# Antibody variants against the pollen allergen Lol p 3

The target was Lol p 3, a pollen allergen of perennial ryegrass (Lolium perenne). The site covered a face of beta strands and neighbouring loops, where acidic and basic side chains lay among hydrophobic ones.

Target sequence: TKVDLTVEKGSDAKTLVLNIKYTRPGDTLAEVELRQHGSEEWEPMTKKGNLWEVKSAKPLTGPMNFRFLSKGGMKNVFDEVIPTAFTVGKTYTPEYN

Starting antibody Fv: VH: EVQLVQSGAEVKKPGASVKVSCKASGYTFTRYAMHWVRQAPGQGLEWIGGIRPRFDSTYYRRKFQGRVTMTADTSTSTVYMELSSLRSEDTAVYYCARESSLLPYSWGVLRYWGQGTLVTVSS VL: DVQVTQSPSSLSASVGDRVTITCRSSQSLLGRYDINALSWYLHKPGKAPQLLIYDASNRASGVPDRFSGSGSGTDFTLTISSLQPEDFATYYCLQDLMYPLTFGQGTKVEIK

Co-folded model of the target and the binder:
């Protein structure tokens, strides 16, 4: 399973908007969650069209971790994918993809 | 602290349905999946399925597909499992169990369990 | 689906004995960052199951040091170094790599 996370327009210090390319044959994403640096809590992202979004009351702190549940039931976690100072338009790829 | 409190024992006839509740407290209800596991007499633990309240999504073991429905009521922090077309083989203790993240990269561990609900299906 | 198979199905032992239970998975449970999606549970009649070990080898809070887990990939072991009276129970492994979650068939540890 491989992912690429592209930060889309609408993202800022408190909002992360992602286009996620999920590569597993015959399978698609069902649920996406983010965990900020220093946090023990996973925060769900909301699917909006083809994009995934989270809004926070406080500025998001990276490096941010992601976990996915596919419609086929596969669970995956990717550590430290997106930094605090991300660039809108940039595609981030996990080191252990 | 995290607590899961289940509804009381049920006695049902074959062909009926049963709906077991699991009321959660001590955590943010929508952040964690709730699973249902049963144990029939003389048998091992068997996962039935799970529900993720935030995503309003359910996942069922294939043998229960079509007979089980899991729902969540976020206003009361309660998960329900309904099993229909009951057979004597469905006699079991039914547990709800909350998924937990004990490490940043680990999830799906069943750390917190309800007290169990005995469902007896008899003619 | 991922299947996990325990061995033995039952055993008889005395207080003080070293007990070893194995769990074998139909496919590797080793995920990214060297995390194994395998946990061990203790279950006594009339009580809820109790988490003992997660990620193959990490003891849950409050679990005595006599319980240890080992293994990676497809082969896992739960060891009780010196069996105590309260340890007579049925033990289960569980894989959580993917749904459906699947338990081993259980290992009943009985007093000799």
């Amino acid at each position: 399973t491989k992912v690429d996370l592209t930060v889309e327009k609408g993202s800022d210090a408190k909002t992360l908007v992602l286009n996620i390319k999920y590569t597993r044959p015959g399978d698609t994403l069902a649920e996406v969650e983010l965990r900020q640096h220093g946090s023990e809590e996973w925060e769900p992202m909301t699917k909006k069209g083809n994009l995934w979004e989270v809004k926070s009351a406080k500025p998001l702190t990276g490096p941010m971790n992601f976990r996915f549940l596919s419609k086929g039931g596969m669970k995956n976690v990717f550590d430290e994918v997106i930094p605090t100072a991300f660039t809108v338009g940039k595609t981030y790829t996990p080191e252990y993809n | 602290e995290v607590q899961l409190v289940q509804s009381g024992a049920e006695v049902k006839k074959p062909g009926a349905s049963v709906k077991v509740s699991c009321k959660a407290s001590g955590y943010t209800f929508t952040r964690y999946a709730m699973h249902w596991v049963r144990q029939a007499p003389g048998q091992g633990l068997e996962w039935i399925g799970g529900i993720r309240p935030r995503f309003d999504s359910t996942y069922y073991r294939r043998k229960f597909q079509g007979r089980v429905t899991m729902t969540a009521d976020t206003s009361t922090s309660t998960v329900y499992m309904e099993l229909s077309s009951l057979r004597s083989e469905d006699t079991a203790v039914y547990y709800c169990a909350r998924e937990s993240s004990l490490l940043p990269y680990s999830w799906g561990v069943l750390r917190y369990w309800g007290q169990g609900t005995l469902v007896t299906v008899s003619s | 689906d991922v299947q996990v198979t325990q061995s033995p199905s039952s055993l008889s032992a005395s207080v003080g004995d070293r007990v070893t239970i194995t769990c074998r998975s139909s496919q590797s449970l080793l995920g990214r960052y060297d995390i194994n999606a395998l946990s061990w549970y203790l279950h006594k009649p009339g009580k809820a199951p109790q988490l003992l070990i997660y990620d193959a080898s990490n003891r849950a809070s409050g679990v005595p040091d006599r319980f240890s887990g080992s293994g990676s990939g497809t082969d896992f072991t739960l060891t009780i170094s010196s069996l105590q009276p309260e340890d007579f129970a049925t033990y289960y492994c569980l894989q959580d790599l993917m749904y459906p979650l699947t338990f081993g068939q259980g290992t009943k540890v009985e007093i000799k």

All structures and outcomes here came from computation, and no affinity was measured. Numbering runs sequentially along each chain. Antibody residues are marked heavy or light, and unmarked residues belong to the target.

In the starting model, CDR-H2 faced Glu31, Glu33 and Pro44, while heavy Trp107 of CDR-H3 rested against Arg67, Phe68, Leu69 and Lys75. The light chain mainly followed the stretch from Gly73 to Asp79. Each trial was built on and compared with the best design so far, called the reference.

## Trial 1: leucine in place of light Ala37

Predicted binding was stronger with this CDR-L1 change, which was carried forward. Neither side chain made steady contact with the target, although light Arg32 newly leaned on Tyr96. The benefit may have been indirect, perhaps through support of the loop.

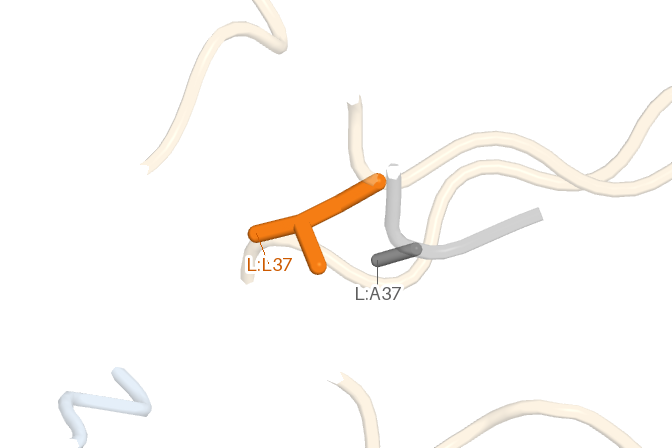
Leucine (orange) in place of light Ala37 (gray), with no target residue (blue in other close-ups) near enough to draw. Only one of the repeated predictions is pictured each time, with dashes for its possible hydrogen bonds; some don't hold up in repeat predictions, and the text doesn't count them.

## Trial 2: arginine in place of heavy Tyr105, leucine in place of light Gly31, glutamine in place of light Met98

Predicted affinity increased, and this variant became the reference. In CDR-H3, the tyrosine had touched Val77 and hydrogen-bonded to Asp79; arginine formed a salt bridge with Asp79, despite lying near positively charged Arg35. In CDR-L1, leucine settled against Lys75, Asn76 and Val77, where glycine had made no steady contact. The CDR-L3 glutamine met Met74 as methionine had. Charge pairing and added packing were both plausible contributors, but neither was isolated.

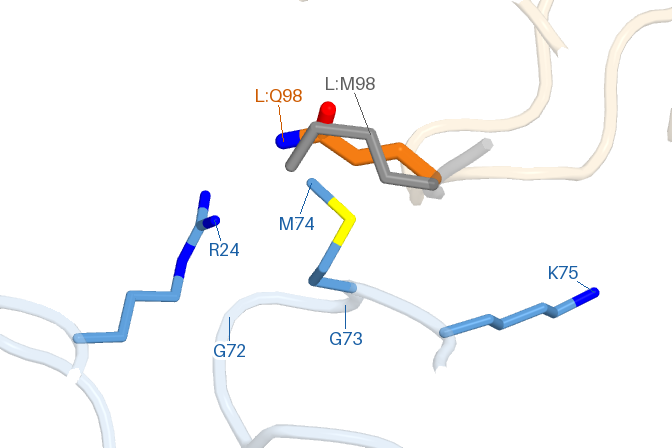
Glutamine in place of light Met98, with target Gly73, Met74 and Lys75.

## Trial 3: arginine in place of heavy Pro104, proline in place of both heavy Trp107 and light Arg32

The variant was predicted to bind far worse and was set aside. In CDR-H3, arginine kept the backbone hydrogen bond to Trp42 but put positive charge beside Arg35. Proline at heavy 107 retained only Lys75 from the tryptophan's broad footprint. In CDR-L1, the other proline touched Tyr96, giving up contacts with Val77, Glu95 and Asn97. Lost packing, repulsion and backbone restriction could each have mattered.

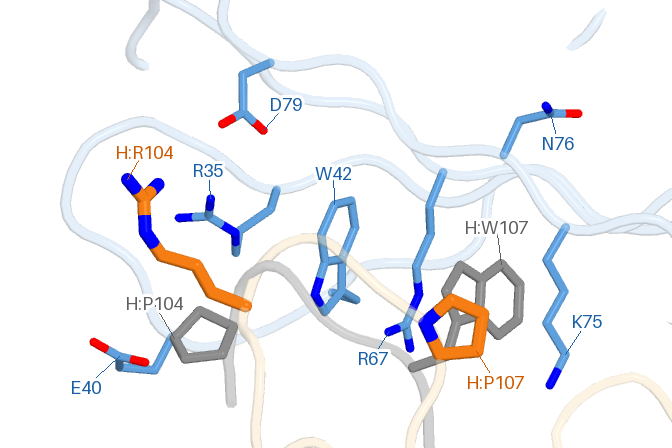
Proline in place of heavy Trp107 and arginine in place of heavy Pro104, with target Arg35, Trp42, Arg67 and Lys75.

## Trial 4: asparagine in place of heavy Arg52

This CDR-H2 change increased predicted affinity and was kept. Arginine had formed salt bridges with Glu31 and Glu33 but also sat close to Arg67. Asparagine lay against Glu31 and hydrogen-bonded to it. A compact, neutral partner apparently suited this patch of mixed charge better, even at the cost of salt bridges.

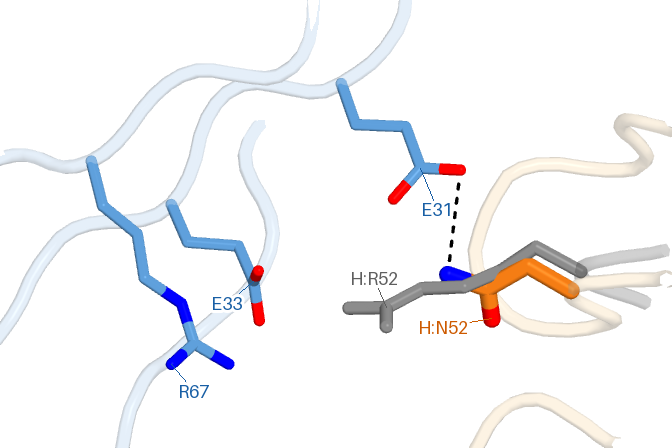
Asparagine in place of heavy Arg52, with target Glu31, Glu33 and Arg67.

## Trial 5: alanine in place of both heavy Ser57 and heavy Arg111, asparagine in place of light Arg32, methionine in place of light Gln98

Predicted binding was about the same, so the reference stood. Heavy 57 in CDR-H2 lost its hydrogen bond to Glu31, while heavy 111 in CDR-H3 had no steady contact either way. Light 32 stayed on Val77 but traded Asn76, Phe78 and Tyr96 for a hydrogen bond to Asp79. Light 98 still met Met74. The effects may have been small or may have cancelled.

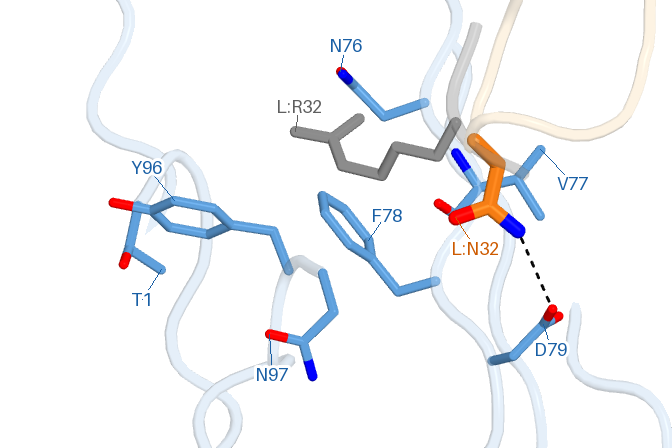
Asparagine in place of light Arg32, with target Asn76, Val77, Phe78 and Asp79.

## Trial 6: proline in place of heavy Ala33, leucine in place of both heavy Ser101 and light Ala60, tyrosine in place of light Leu101

By the model, this variant was more likely to bind, and all four changes entered the reference. The CDR-H3 leucine rested on Trp42, which serine had only grazed. The CDR-L3 tyrosine lay along Lys75 and hydrogen-bonded to it, where leucine had lacked steady contact. Heavy 33 in CDR-H1 and light 60 in CDR-L2 remained without steady partners. The new contacts offered the simplest explanation, though no single change could be credited.

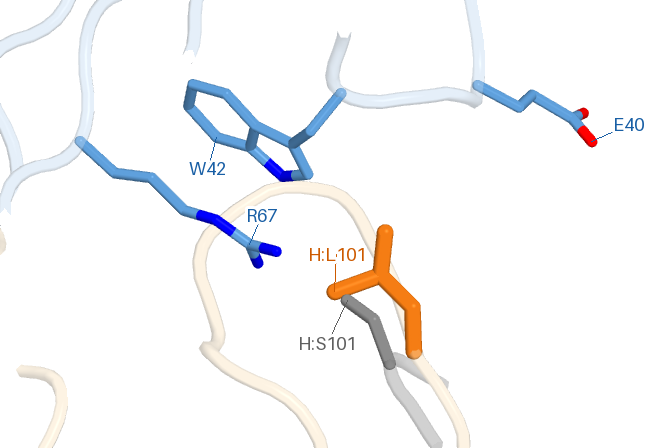
Leucine in place of heavy Ser101, with target Glu40, Trp42 and Arg67.

## Trial 7: histidine in place of heavy Asn52

Predicted binding was weaker, and asparagine stayed. Histidine touched Glu31 without hydrogen-bonding to it. Heavy Tyr59 also lost its bond to Glu31, and heavy Arg54 shifted from Glu33 and Trp42 toward Met45 and Thr46. The bulkier ring seemed to disturb the polar network of CDR-H2.

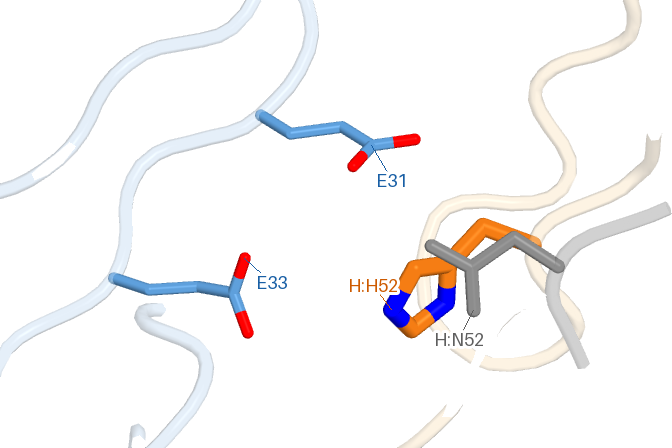
Histidine in place of heavy Asn52, with target Glu31 and Glu33.

## Trial 8: phenylalanine in place of light Leu97

Predicted affinity hardly moved, and this CDR-L3 change was dropped. Leucine had shared a backbone hydrogen bond with Lys75, whereas phenylalanine only brushed that residue. The ring found no new partner, and the contacts did not explain why losing the bond cost so little.

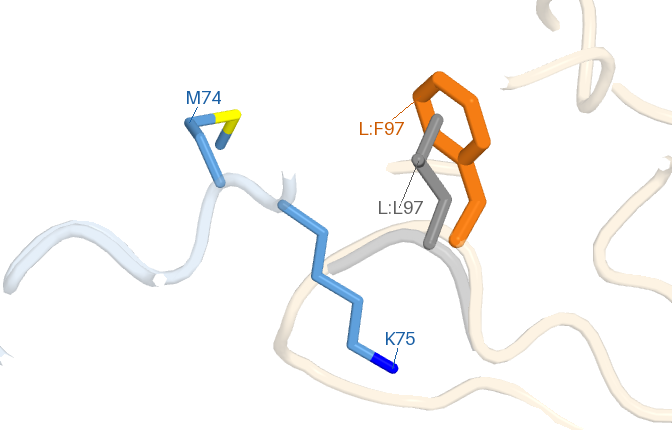
Phenylalanine in place of light Leu97, with target Met74 and Lys75.

## Trial 9: phenylalanine in place of heavy Trp107

The variant was predicted to bind about as well as the reference, which was retained. Phenylalanine lay against Arg67, Lys75 and Asn76, without tryptophan's reach to Phe68 and Leu69 or its hydrogen bond to the Asn76 backbone. A smaller aromatic ring appeared sufficient against these long basic side chains.

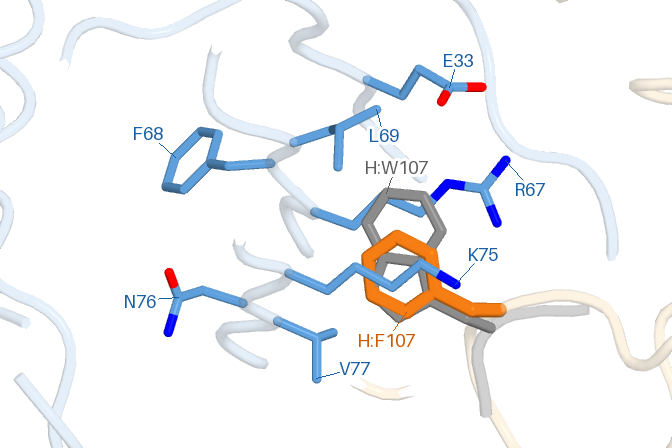
Phenylalanine in place of heavy Trp107, with target Arg67, Leu69, Lys75 and Asn76.

## Trial 10: glutamate in place of heavy Trp107

Predicted affinity decreased sharply, so tryptophan remained. Glutamate formed a salt bridge with Arg67 and touched Lys75 and Val77, but lost Phe68, Leu69 and the bond to Asn76. Light Arg32 also lost contacts. Since phenylalanine had been tolerated, the likely costs were the missing ring surface and the partial burial of a charge.

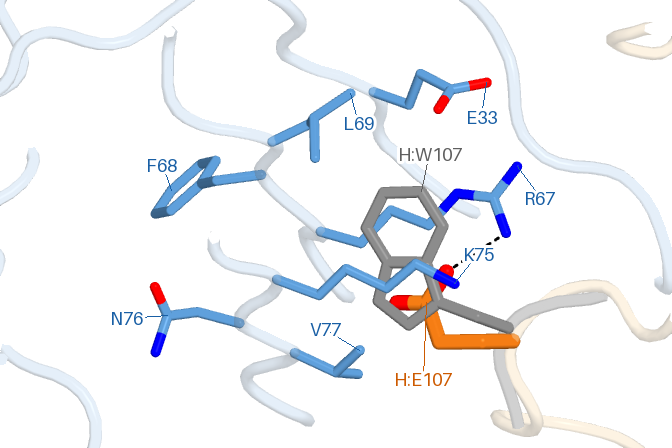
Glutamate in place of heavy Trp107, with target Arg67, Leu69, Lys75 and Val77.

## Trial 11: methionine in place of heavy Pro53

Predicted binding was slightly stronger, making this the new reference. Neither residue at this CDR-H2 position steadily touched the target. Elsewhere, heavy Arg54 lost its salt bridge with Glu33 and light Tyr33 left Tyr96, so the contacts did not account for the small gain.

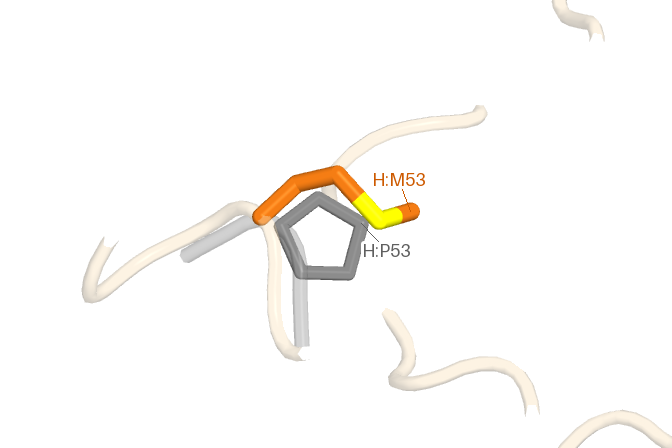
Methionine in place of heavy Pro53, with no target residue near enough to draw.

## Trial 12: aspartate in place of heavy Arg31, tyrosine in place of light Arg32, isoleucine in place of light Tyr33, glutamine in place of light Asp96

Predicted affinity was essentially unchanged, and none of these was kept. Aspartate removed the CDR-H1 salt bridge with Glu41. In CDR-L1, the new tyrosine spread over Val77, Phe78, Asp79 and Tyr96, taking over light Tyr33's bond to the Asp79 backbone, while isoleucine touched only Tyr96. The CDR-L3 glutamine preserved a backbone bond to Lys75. One tyrosine may have compensated for the other.

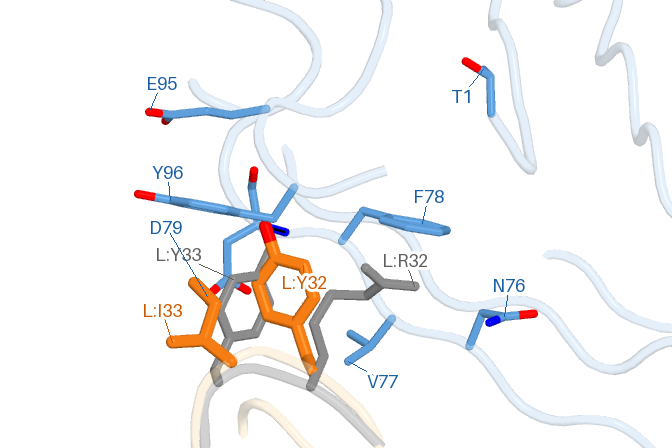
Tyrosine in place of light Arg32 and isoleucine in place of light Tyr33, with target Val77, Phe78, Asp79 and Tyr96.

## Trial 13: aspartate in place of heavy Arg54, tyrosine in place of heavy Arg105, asparagine in place of light Arg32

The model rated this variant far less likely to bind, and it was discarded. The CDR-H2 aspartate still touched Pro44 but lost arginine's bond to the Trp42 backbone. Tyrosine exchanged the Asp79 salt bridge for a hydrogen bond and packing, and asparagine kept only a bond to the Val77 backbone. Heavy Leu101 and heavy Pro104 also lost contacts. Removing positive charge near acidic patches may have hurt, but the changes were not separated.

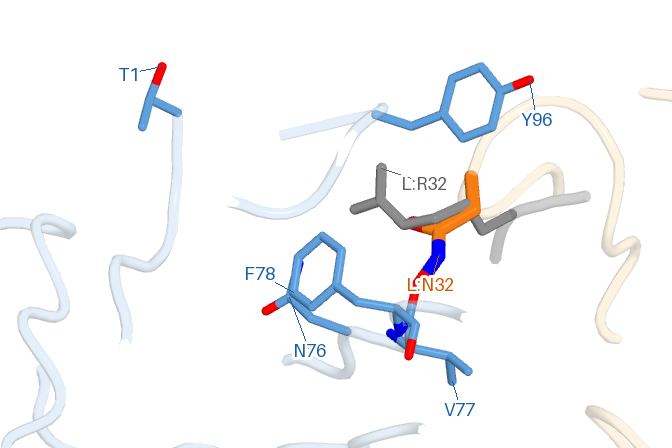
Asparagine in place of light Arg32, with target Asn76, Val77 and Phe78.

## Trial 14: histidine in place of heavy Leu101

Predicted binding stayed level, and leucine was retained. Histidine still rested on Trp42 and added hydrogen bonds to it and to the Glu40 backbone, while heavy Pro104 lost touch with Glu40. The new bonds may only have offset lost contacts and the cost of shedding water.

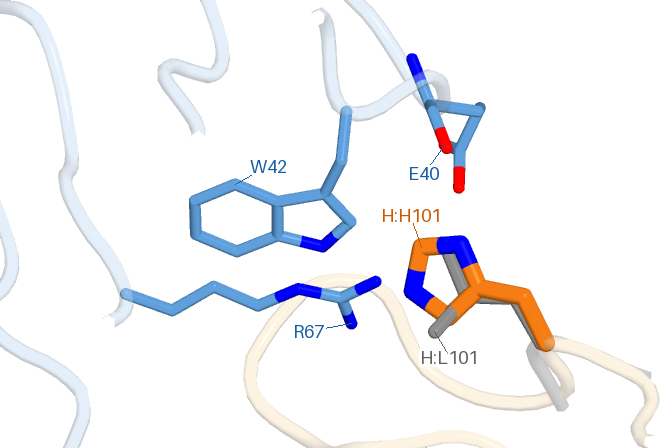
Histidine in place of heavy Leu101, with target Glu40, Trp42 and Arg67.

## Trial 15: phenylalanine in place of light Arg32

This made little difference to predicted affinity, so the reference held. Arginine's hydrogen bonds to Asn76 and the Val77 backbone gave way to ring contacts with Val77, Asp79 and Tyr96. Those bonds appeared dispensable.

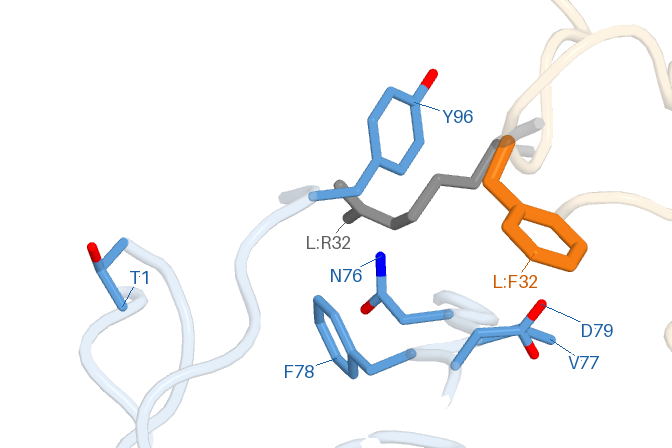
Phenylalanine in place of light Arg32, with target Asn76, Val77, Asp79 and Tyr96.

## Trial 16: threonine in place of heavy Ser57

The variant was about as likely to bind, by the model, and serine stayed. Both residues hydrogen-bonded to Glu31, as expected from their shared hydroxyl group. Nearby, heavy Tyr59 exchanged its Glu31 bond for contacts with Ser70, Lys71 and Gly73.

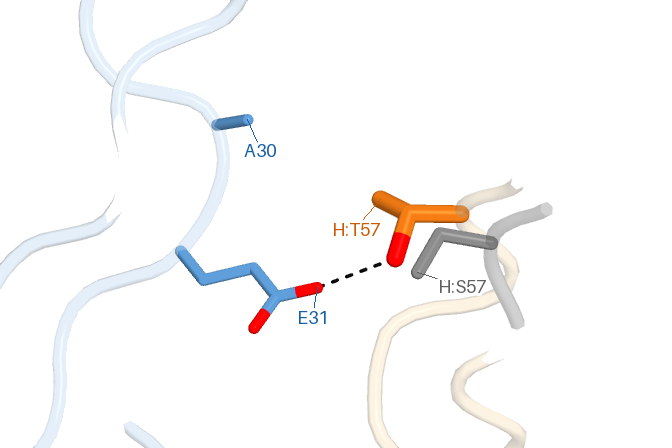
Threonine in place of heavy Ser57, with target Ala30 and Glu31.

## Trial 17: tyrosine in place of heavy Arg31, alanine in place of heavy Arg54, phenylalanine in place of heavy Trp107, leucine in place of light Tyr99

Predicted affinity decreased, and the reference stood. Tyrosine lost the Glu41 salt bridge, alanine lost the bond to the Trp42 backbone, and heavy Pro104 lost contacts with Arg35, Glu40 and Trp42. Phenylalanine sat as in trial 9, and the CDR-L3 leucine preserved contacts with Leu69 and Gly73. The arginine replacements were therefore the likelier causes, though neither was tested alone.

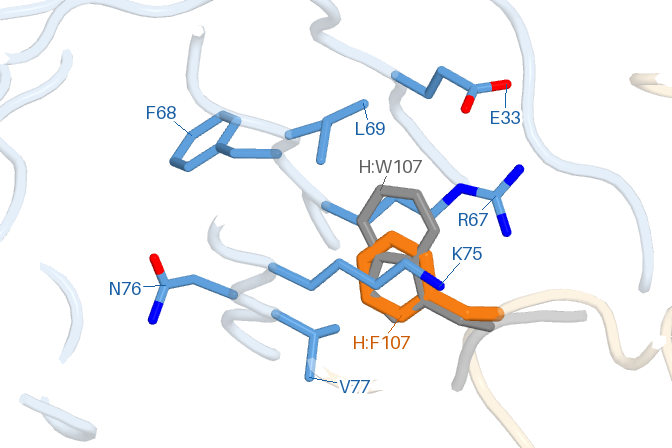
Phenylalanine in place of heavy Trp107, with target Arg67, Lys75 and Asn76.

## Trial 18: serine in place of light Arg32

Predicted binding was much the same, and the change was not adopted. Serine merely skimmed Val77, whereas arginine had engaged Asn76, Val77 and Phe78. Together with trial 15, this suggested that the side chain contributed little despite its contacts.

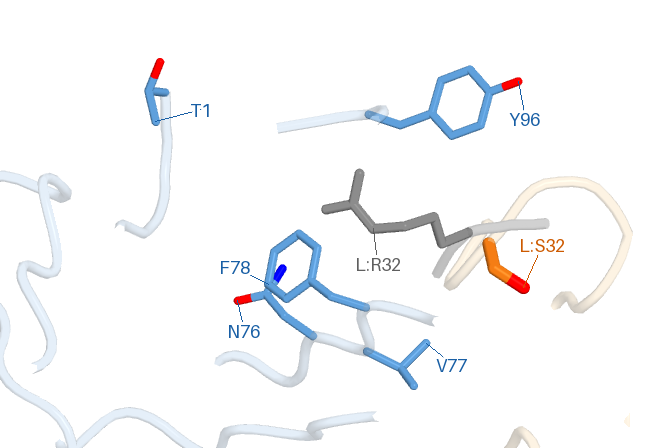
Serine in place of light Arg32, with target Asn76, Val77 and Phe78.

## The resulting design and what the predictions favored

The best design overall came from trial 11 and was predicted to bind far better than the start. Its heavy chain had gained Pro33, Asn52, Met53, Leu101 and Arg105, and its light chain Leu31, Leu37, Gln98 and Tyr101.

Final sequence: VH: EVQLVQSGAEVKKPGASVKVSCKASGYTFTRYPMHWVRQAPGQGLEWIGGINMRFDSTYYRRKFQGRVTMTADTSTSTVYMELSSLRSEDTAVYYCARESLLLPRSWGVLRYWGQGTLVTVSS VL: DVQVTQSPSSLSASVGDRVTITCRSSQSLLLRYDINLLSWYLHKPGKAPQLLIYDASNRLSGVPDRFSGSGSGTDFTLTISSLQPEDFATYYCLQDLQYPYTFGQGTKVEIK

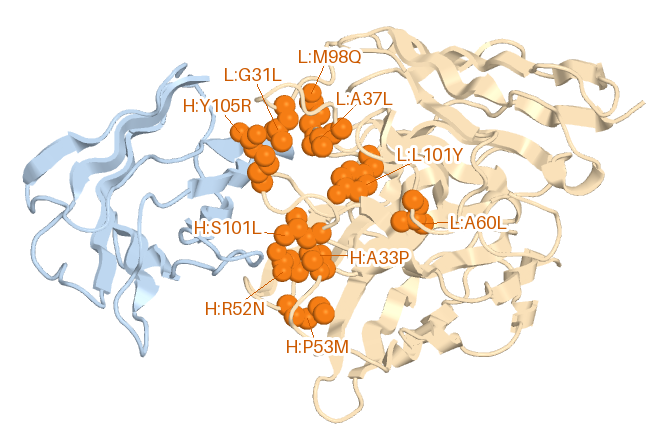
The final complex, with the target pale blue, the antibody pale orange and side chains that differ from the start as orange spheres.

The clearest preferences came from single changes. The predictions favored an aromatic ring at heavy 107, against Arg67 and Lys75, and a compact, neutral hydrogen-bonding residue at heavy 52, beside Glu31. They also favored leucine at light 37 and, slightly, methionine at heavy 53, both without steady target contact.

Grouped changes gave less certain support for arginine at heavy 105 opposite Asp79, arginine at heavy 54 near Trp42, and leucine at light 31 and tyrosine at light 101 around Lys75. At heavy 101, either leucine or histidine served to cover Trp42. Light 32 accepted varied side chains, and heavy 57 took serine or threonine.

The predictions argued against glutamate at heavy 107 and arginine or histidine at heavy 52, and more tentatively against proline at heavy 107 or replacing heavy Arg54. On this surface of mixed charge, they favored a salt bridge only where the side chain also seemed to suit its neighbours.